# Reading mutations in a minibinder against MreC

The target is the rod shape-determining protein MreC from Streptococcus: MSSGSNQALRENMLVTSGGFLVGRVSGVTRSSSHVDLLTCGKLFNLPIKVVDKKRSIYGNLKNFNTDSQLMIASEFNSSDPIEIGTKVYTSGLDGESVSGIVVGKVVTIKESPDKLKREIGIQLFADFSTIDYVDVLGEK

The starting design is a 70-residue minibinder: QEIYRFRFNFLFRLMLKKLKKLKKKKKKKKKKAKVIATQKINDDDDDDKQYMATLYDDGSLTIEKIDDDQ

In silico complex, binder last:
Amino acid sequence: MSSGSNQALRENMLVTSGGFLVGRVSGVTRSSSHVDLLTCGKLFNLPIKVVDKKRSIYGNLKNFNTDSQLMIASEFNSSDPIEIGTKVYTSGLDGESVSGIVVGKVVTIKESPDKLKREIGIQLFADFSTIDYVDVLGEK
Amino acid sequence: QEIYRFRFNFLFRLMLKKLKKLKKKKKKKKKKAKVIATQKINDDDDDDKQYMATLYDDGSLTIEKIDDDQ
């Protein structure tokens, strides 16, 4: 009962392992799909949300910084406070990627004095050294 | 929601683990990403359809449907 499993994957489907985001389908041909893992250093531009008990603050994943070993996110649409330790999820605001996939937690925050430029560093929850399987997820 | 699940064999998992090590030693330009592992693989829910998973040293992978009619 998996009639759709023989189809090529679609661009912007998310890739998870153990329930945590590990990558994204970045390109598709007739019979093949290209997946970028989060740690490859390429620009992702994946919509995310930083979520505490009562609110979500929306922004975009950008790229993995190999020196800090943190996933960098920016382009936040709010100056509401972001606290260290706050969890980060995919938001699905692009209308293509699945919402609510766990990415990691905030461990660094950089702000300009006017608070118009905010950048966070995210410690990824996925353990890239123990990936036994991946799920590729999409919206129907 | 659509879900496809692909399970990796031991060698592919080992090369995924080693990929973390290779990223630490980067600082050299490469013209083309190198293949470091391959595996025939299927969706858990459809054993009749097979794919080739290929892992590259730049942290990307491809999943390609295997056509046996050609």

The site centers on two stretches of MreC strand, Ser32 to Leu37 and Tyr133 to Gly138. The binder's fourth and first strands, respectively, pair with them through backbone hydrogen bonds, while its helix lies near MreC Ile131 and Cys40. Every structure and effect described here is computed by a model of the interface, not measured. Mutations are always in the binder, and each mutant is made from and compared with the best design so far.

## Tyrosine in place of Asp46, isoleucine in place of Glu64

What does removing two acids do? The mutant ranks about the same and is not kept. Loop position 46 has no lasting contact either way, and Ile64 rests on MreC Ser32 as glutamate does, suggesting that this contact needs no charge.

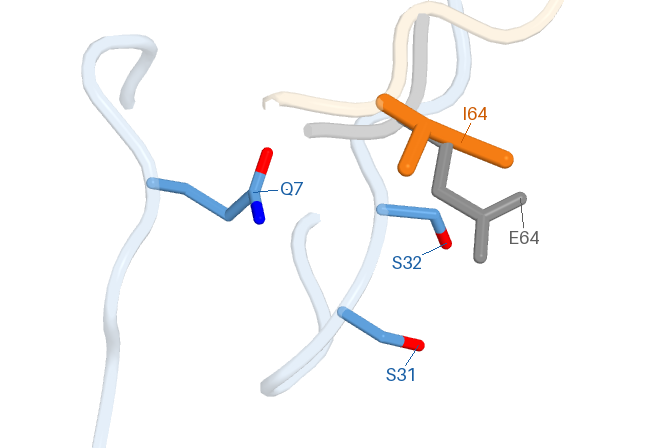
Isoleucine in place of Glu64 near MreC Ser31 and Ser32, with the old side chain gray, the new one orange and target residues blue. These views use one predicted model apiece and draw its polar contacts as dashes; some don't hold up in repeat predictions, and the text doesn't count them.

## Leucine in place of Glu2, arginine in place of Tyr4, alanine in place of Leu61

How do these strand mutations fare? They are predicted to diminish binding. With no reliable model of the complex, only the old contacts offer clues: Glu2 forms a salt bridge with MreC Arg10, while Tyr4 and Leu61 cover the target's Leu9 and Val35. Losing the charge pair or the nonpolar cover could be responsible.

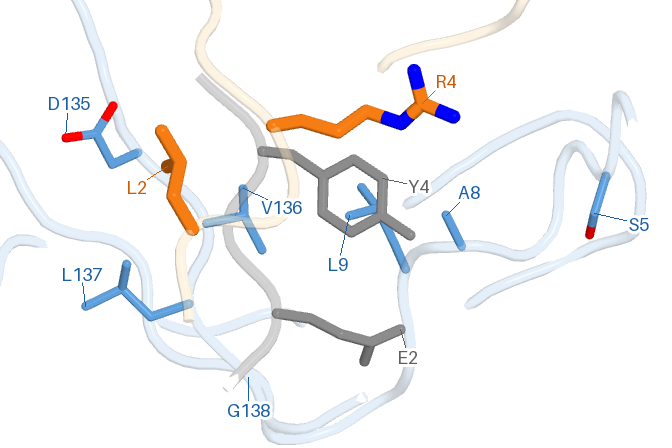
Arginine in place of Tyr4 and leucine in place of Glu2, near MreC Leu9, Val136 and Gly138.

## Tryptophan in place of both Gln1 and Phe6

What happens with bulkier side chains? Predicted affinity is lower, and the binder's placement is uncertain. Gln1 normally touches MreC Val98, and Phe6 lies against the target's Val134 and Val136, where tryptophan may be too large.

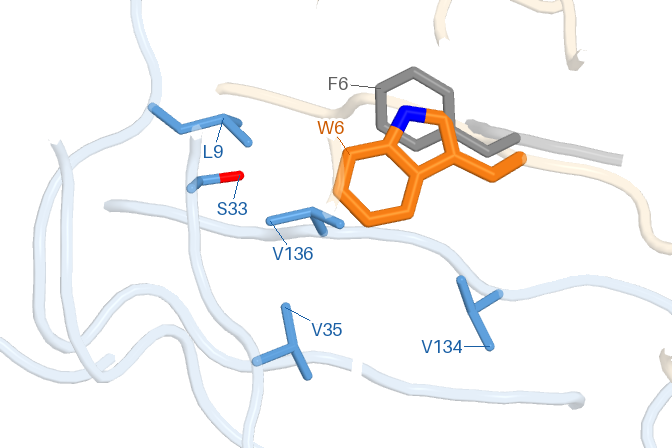
Tryptophan in place of Phe6, near MreC Leu9, Val134 and Val136.

## Tyrosine in place of Phe6, leucine in place of Phe8

How does changing both rings turn out? The mutant ranks lower, without a dependable pose. Tyrosine would bring a hydroxyl among MreC's valines, and leucine offers less surface than Phe8, which spans MreC Ile131 to Val134 from the loop after the first strand. Either could hurt.

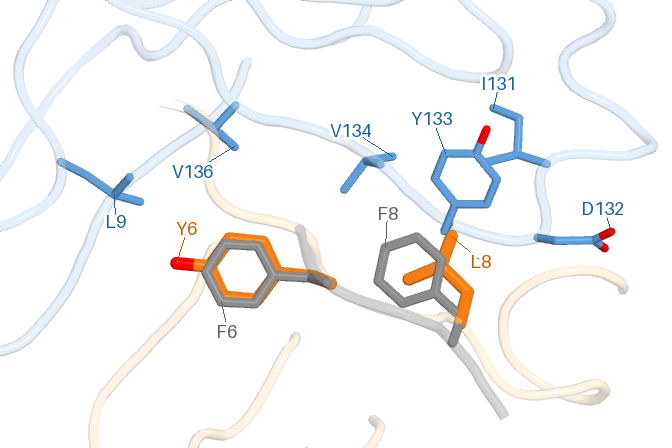
Tyrosine in place of Phe6 and leucine in place of Phe8, beside MreC Ile131 to Val134.

## Threonine in place of Ser60, methionine in place of Leu61

What follows from these fourth-strand mutations? They are predicted to boost binding greatly, and this becomes the best design so far. Position 60 shifts from MreC His34 to Asp36 and Cys40, while Met61 keeps leucine's backbone bond and packing with MreC Val35. Threonine's preference for strands and methionine's flexibility may both help, but their shares cannot be separated.

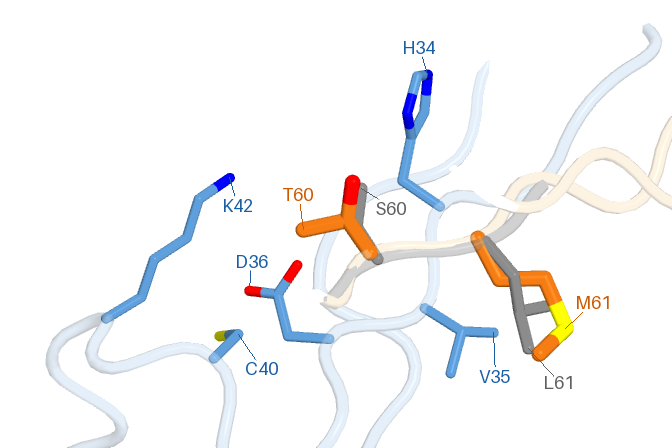
Threonine in place of Ser60 and methionine in place of Leu61, near MreC His34, Val35, Asp36 and Cys40.

## Leucine in place of Phe8, lysine in place of Arg13

What if hydrophobicity and charge are both conserved? The mutant ranks far lower. Lys13, on the helix, preserves the salt bridge to MreC Asp132, but Leu8 no longer packs against the target's Tyr133 and Val134. That lost reach is the likelier cause.

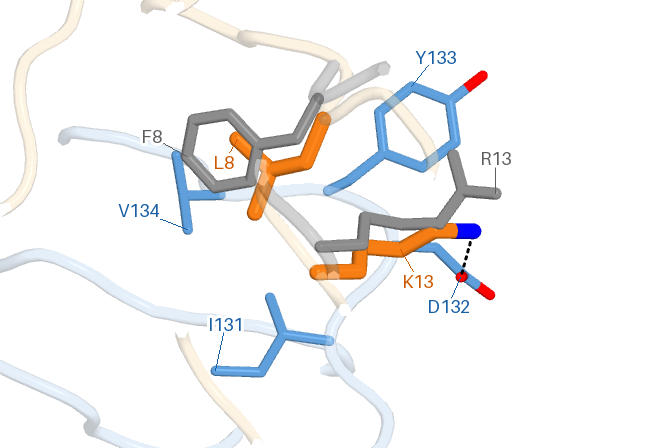
Leucine in place of Phe8 and lysine in place of Arg13, beside MreC Ile131 to Val134.

## Glutamine in place of Arg13, valine in place of Met61

How do shorter side chains fare here? Predicted affinity is much lower, and no trustworthy pose emerges. Neutral glutamine cannot reproduce the salt bridge to MreC Asp132, and valine may be too short to cover the target's Val35 as methionine does.

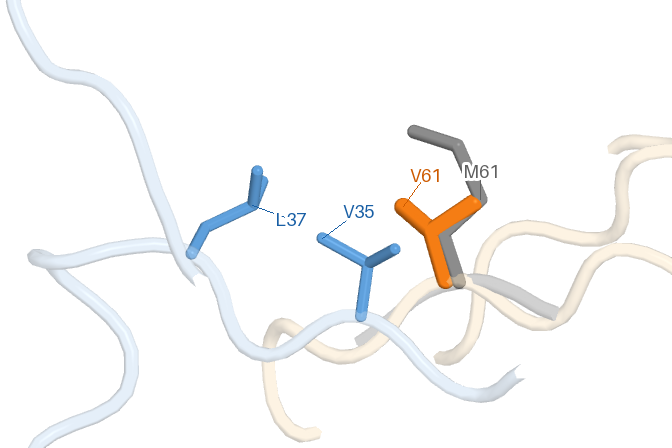
Valine in place of Met61, near MreC Val35 and Leu37.

## Tryptophan in place of Glu2, leucine in place of Arg7, isoleucine in place of Leu16

What does a more hydrophobic face do? It is predicted to diminish binding sharply. Leu7 and Ile16 retain the contacts with MreC Tyr133 and Ile131, respectively. Trp2 reaches the target's Leu9 but gives up the salt bridge to Arg10, which the added packing may not repay.

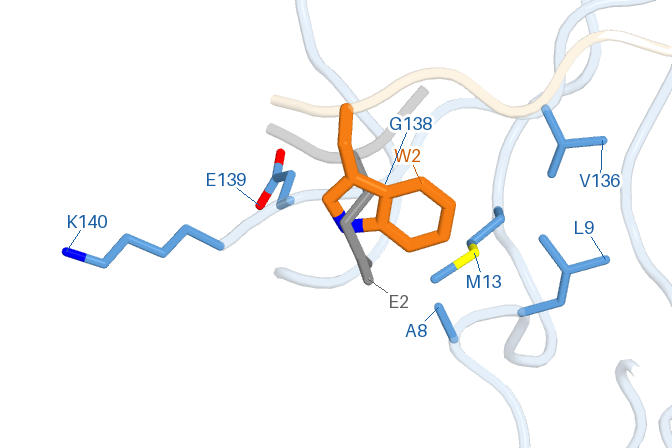
Tryptophan in place of Glu2, near MreC Leu9, Met13 and Gly138.

## Valine in place of Leu19, histidine in place of Thr62

Where does this helix and strand pair rank? It ranks far lower. Val19 loses leucine's faint contact with MreC Leu37, and position 62 leaves the target's His34 to hydrogen-bond with Ser32. The binder's Phe8 also stops packing against MreC Asp132, so the new bond may come at the expense of overall fit.

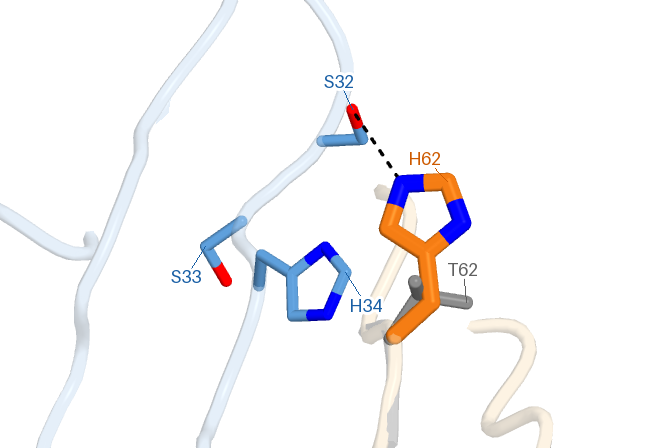
Histidine in place of Thr62, beside MreC Ser32 to His34.

## Asparagine in place of Gln1, tyrosine in place of Phe8

What do two chemically small mutations do? Predicted affinity is far lower, with no convincing placement. Gln1 only grazes MreC, so suspicion falls on Tyr8, whose hydroxyl may fit poorly where phenylalanine meets the target's Ile131 and Val134.

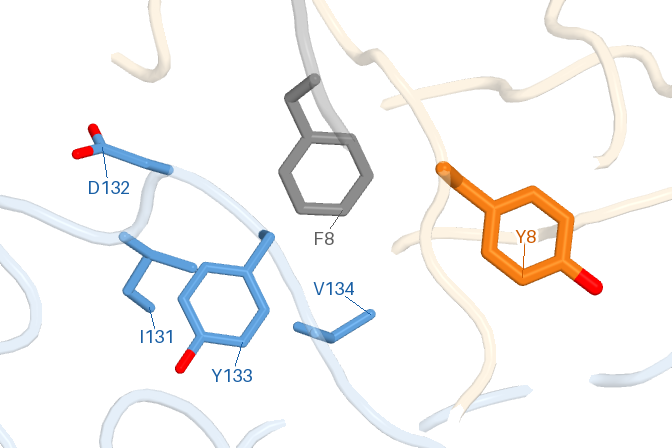
Tyrosine in place of Phe8, overlaid on the earlier pose beside MreC Ile131 to Val134.

## Glycine in place of Lys30, alanine in place of Asp43

How do these loop mutations fare? The mutant ranks higher and becomes the best design so far. Neither position holds a steady contact with MreC before or after, so the contacts do not explain the gain. An effect on the binder's own fold is possible.

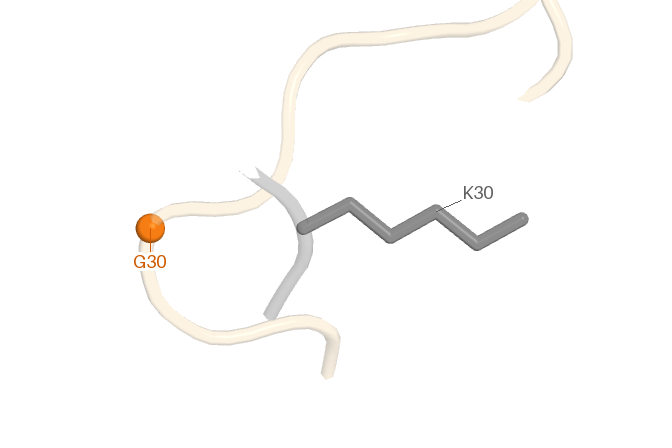
Glycine in place of Lys30, with the binders superimposed and no target residue close enough to draw.

## Aspartate in place of Glu2, histidine in place of Phe6, glutamate in place of Arg7

What comes of reworking the first strand? The mutations are predicted to diminish binding greatly, and the pose is unresolved. Aspartate may fall short of MreC Arg10, and histidine is polar for the patch formed by the target's Leu9, Val134 and Val136. Glu7 also puts an acid where arginine meets MreC Tyr133, near Asp132.

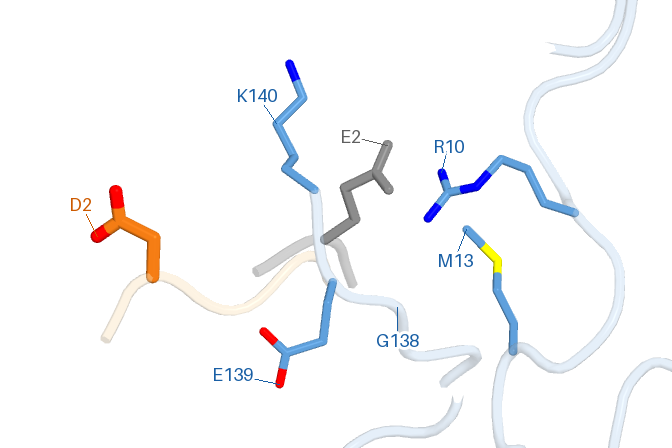
Aspartate in place of Glu2, overlaid on the earlier pose near MreC Arg10 and Lys140.

## Aspartate in place of Glu2, tyrosine in place of Phe8

How do these two behave together? The mutant ranks far lower. The strand appears to slip by two residues: Tyr8 takes over Phe6's contacts with MreC Leu9, Val134 and Val136, and the backbone bond at position 2 moves from the target's Gly138 to Lys140. The salt bridge to MreC Arg10 disappears, so even conservative mutations can disturb strand pairing.

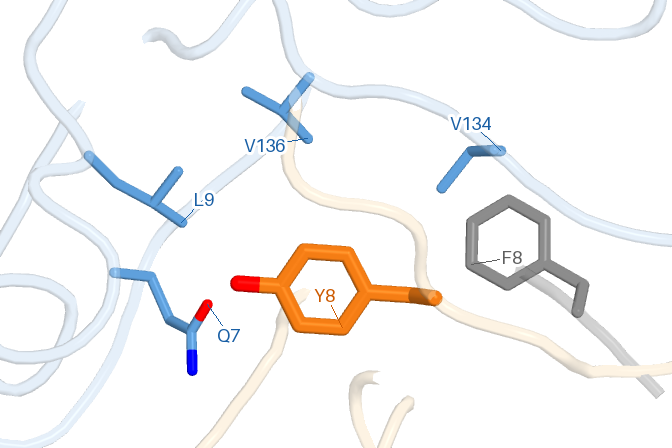
Tyrosine in place of Phe8, with the binders superimposed near MreC Leu9, Val134 and Val136.

## Leucine in place of Phe8, serine in place of Thr60

What does trimming both positions do? Predicted affinity is much lower. Leu8 holds on to MreC Asp132 but loses Ile131, Tyr133 and Val134, while Ser60 keeps the target's His34 but loses Asp36. Thinner packing along both target strands probably contributes.

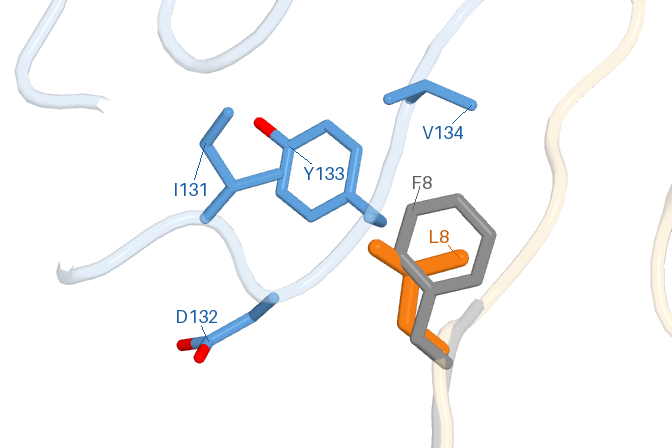
Leucine in place of Phe8, beside MreC Ile131 to Val134.

## Valine in place of Ile3, lysine in place of Phe10, isoleucine in place of Lys23

How does this strand and helix combination fare? It is predicted to boost binding and becomes the best design so far. Val3 lies against MreC Asp135 and Leu137 just as isoleucine does. Position 10 still has no lasting contact, and position 23 still only brushes the target's Thr39 and Cys40. The contacts leave this gain unexplained.

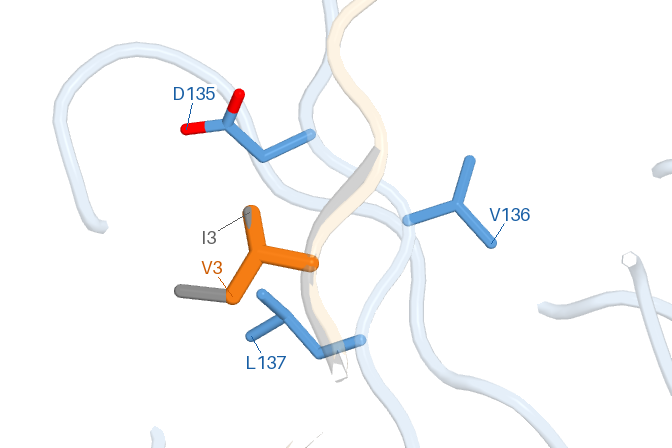
Valine in place of Ile3, beside MreC Asp135 to Leu137.

## Leucine in place of both Phe8 and Lys20, proline in place of Lys21

What happens when loop and helix change together? The mutant ranks lower. Leu8 misses MreC Ile131 and Val134, and Leu20 trades lysine's hydrogen bond to the target's Gln69 for packing against Thr39 and Phe64. Pro21 makes no steady contact but may strain the helix.

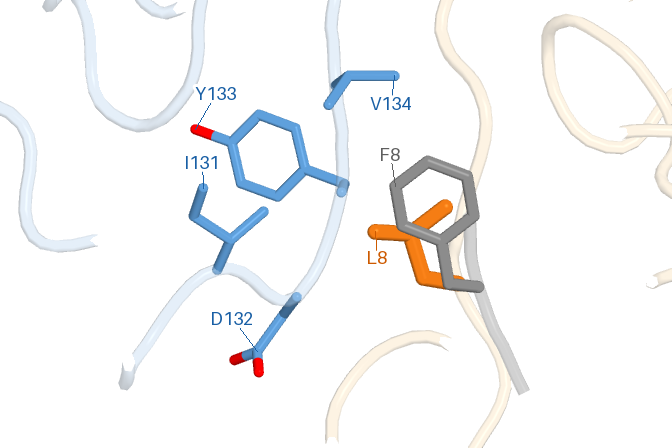
Leucine in place of Phe8, near MreC Ile131, Asp132, Tyr133 and Val134.

## Tyrosine in place of Arg5, valine in place of Lys65

What does removing two positive charges from the strands do? Predicted affinity is lower. Tyr5 still touches MreC Tyr133 but cannot form arginine's salt bridge to Asp135. Val65 moves from the target's Asn6 to Gln7 and loses the backbone bond to Ser31. Either lost polar link could account for the drop.

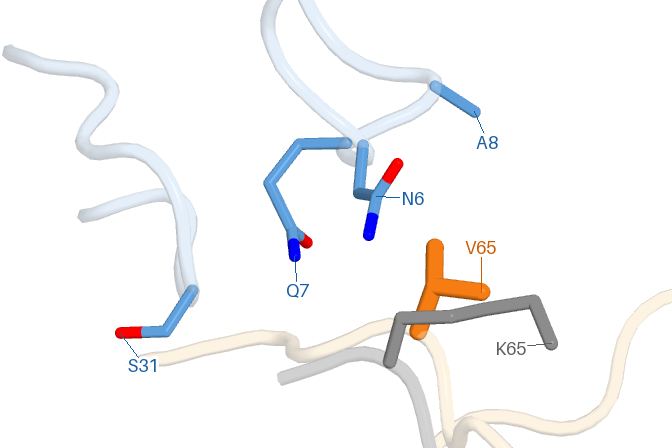
Valine in place of Lys65, near MreC Asn6, Gln7 and Ser31.

## Phenylalanine in place of Leu16, arginine in place of Lys27

How do larger helix side chains fare? The ranking is essentially unchanged, and the mutant is not kept. Phe16 adds MreC Leu37 to the existing contact with Ile131, and Arg27 hydrogen-bonds to the backbone of the target's Gly41. Extra contacts evidently need not raise predicted affinity.

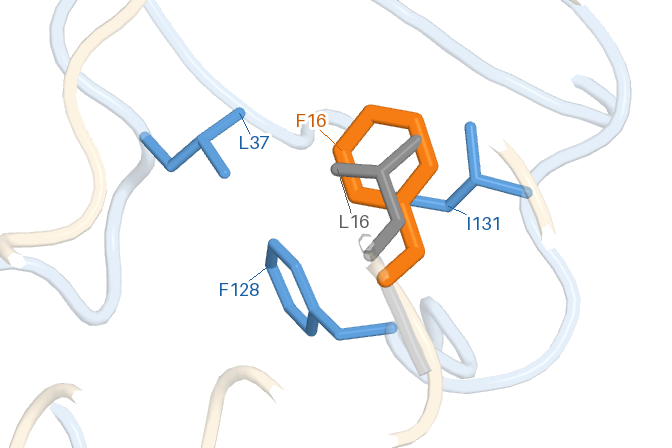
Phenylalanine in place of Leu16, near MreC Leu37, Phe128 and Ile131.

## What MreC wants from a binder

The best design overall carries Val3, Lys10, Ile23, Gly30, Ala43, Thr60 and Met61, and ranks far higher than the start, with a confidently modelled interface: QEVYRFRFNKLFRLMLKKLKKLIKKKKKKGKKAKVIATQKINADDDDDKQYMATLYDDGTMTIEKIDDDQ

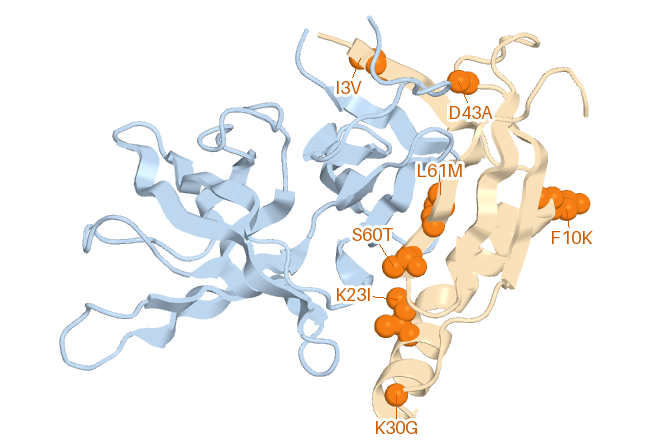
The final complex, with MreC pale blue, the binder pale orange and side chains that differ from the start as orange spheres.

The predictions favor a binder that pairs with both target strands, through the backbones of its residues 2, 4, 6 and 8 on one side and 59, 61, 63 and 65 on the other. They favor phenylalanine at position 6, against MreC Leu9, Val134 and Val136, and at position 8, across MreC Ile131 to Val134. Every mutant altering either ring ranks lower, although each also carries another mutation. Tyr4 and Leu16 add cover over the target's Leu9 and Ile131, and the largest gain comes with Thr60 and Met61 together.

Around this packing, the predictions favor long, complementary charged side chains: Glu2 for MreC Arg10, Arg5 for MreC Asp135 and Arg13 for MreC Asp132. Position 64 appears more tolerant. The mutations to avoid, on this evidence, are those that remove the charge pairs, shorten the side chain at 61, or resize or add polarity to the rings at 6 and 8.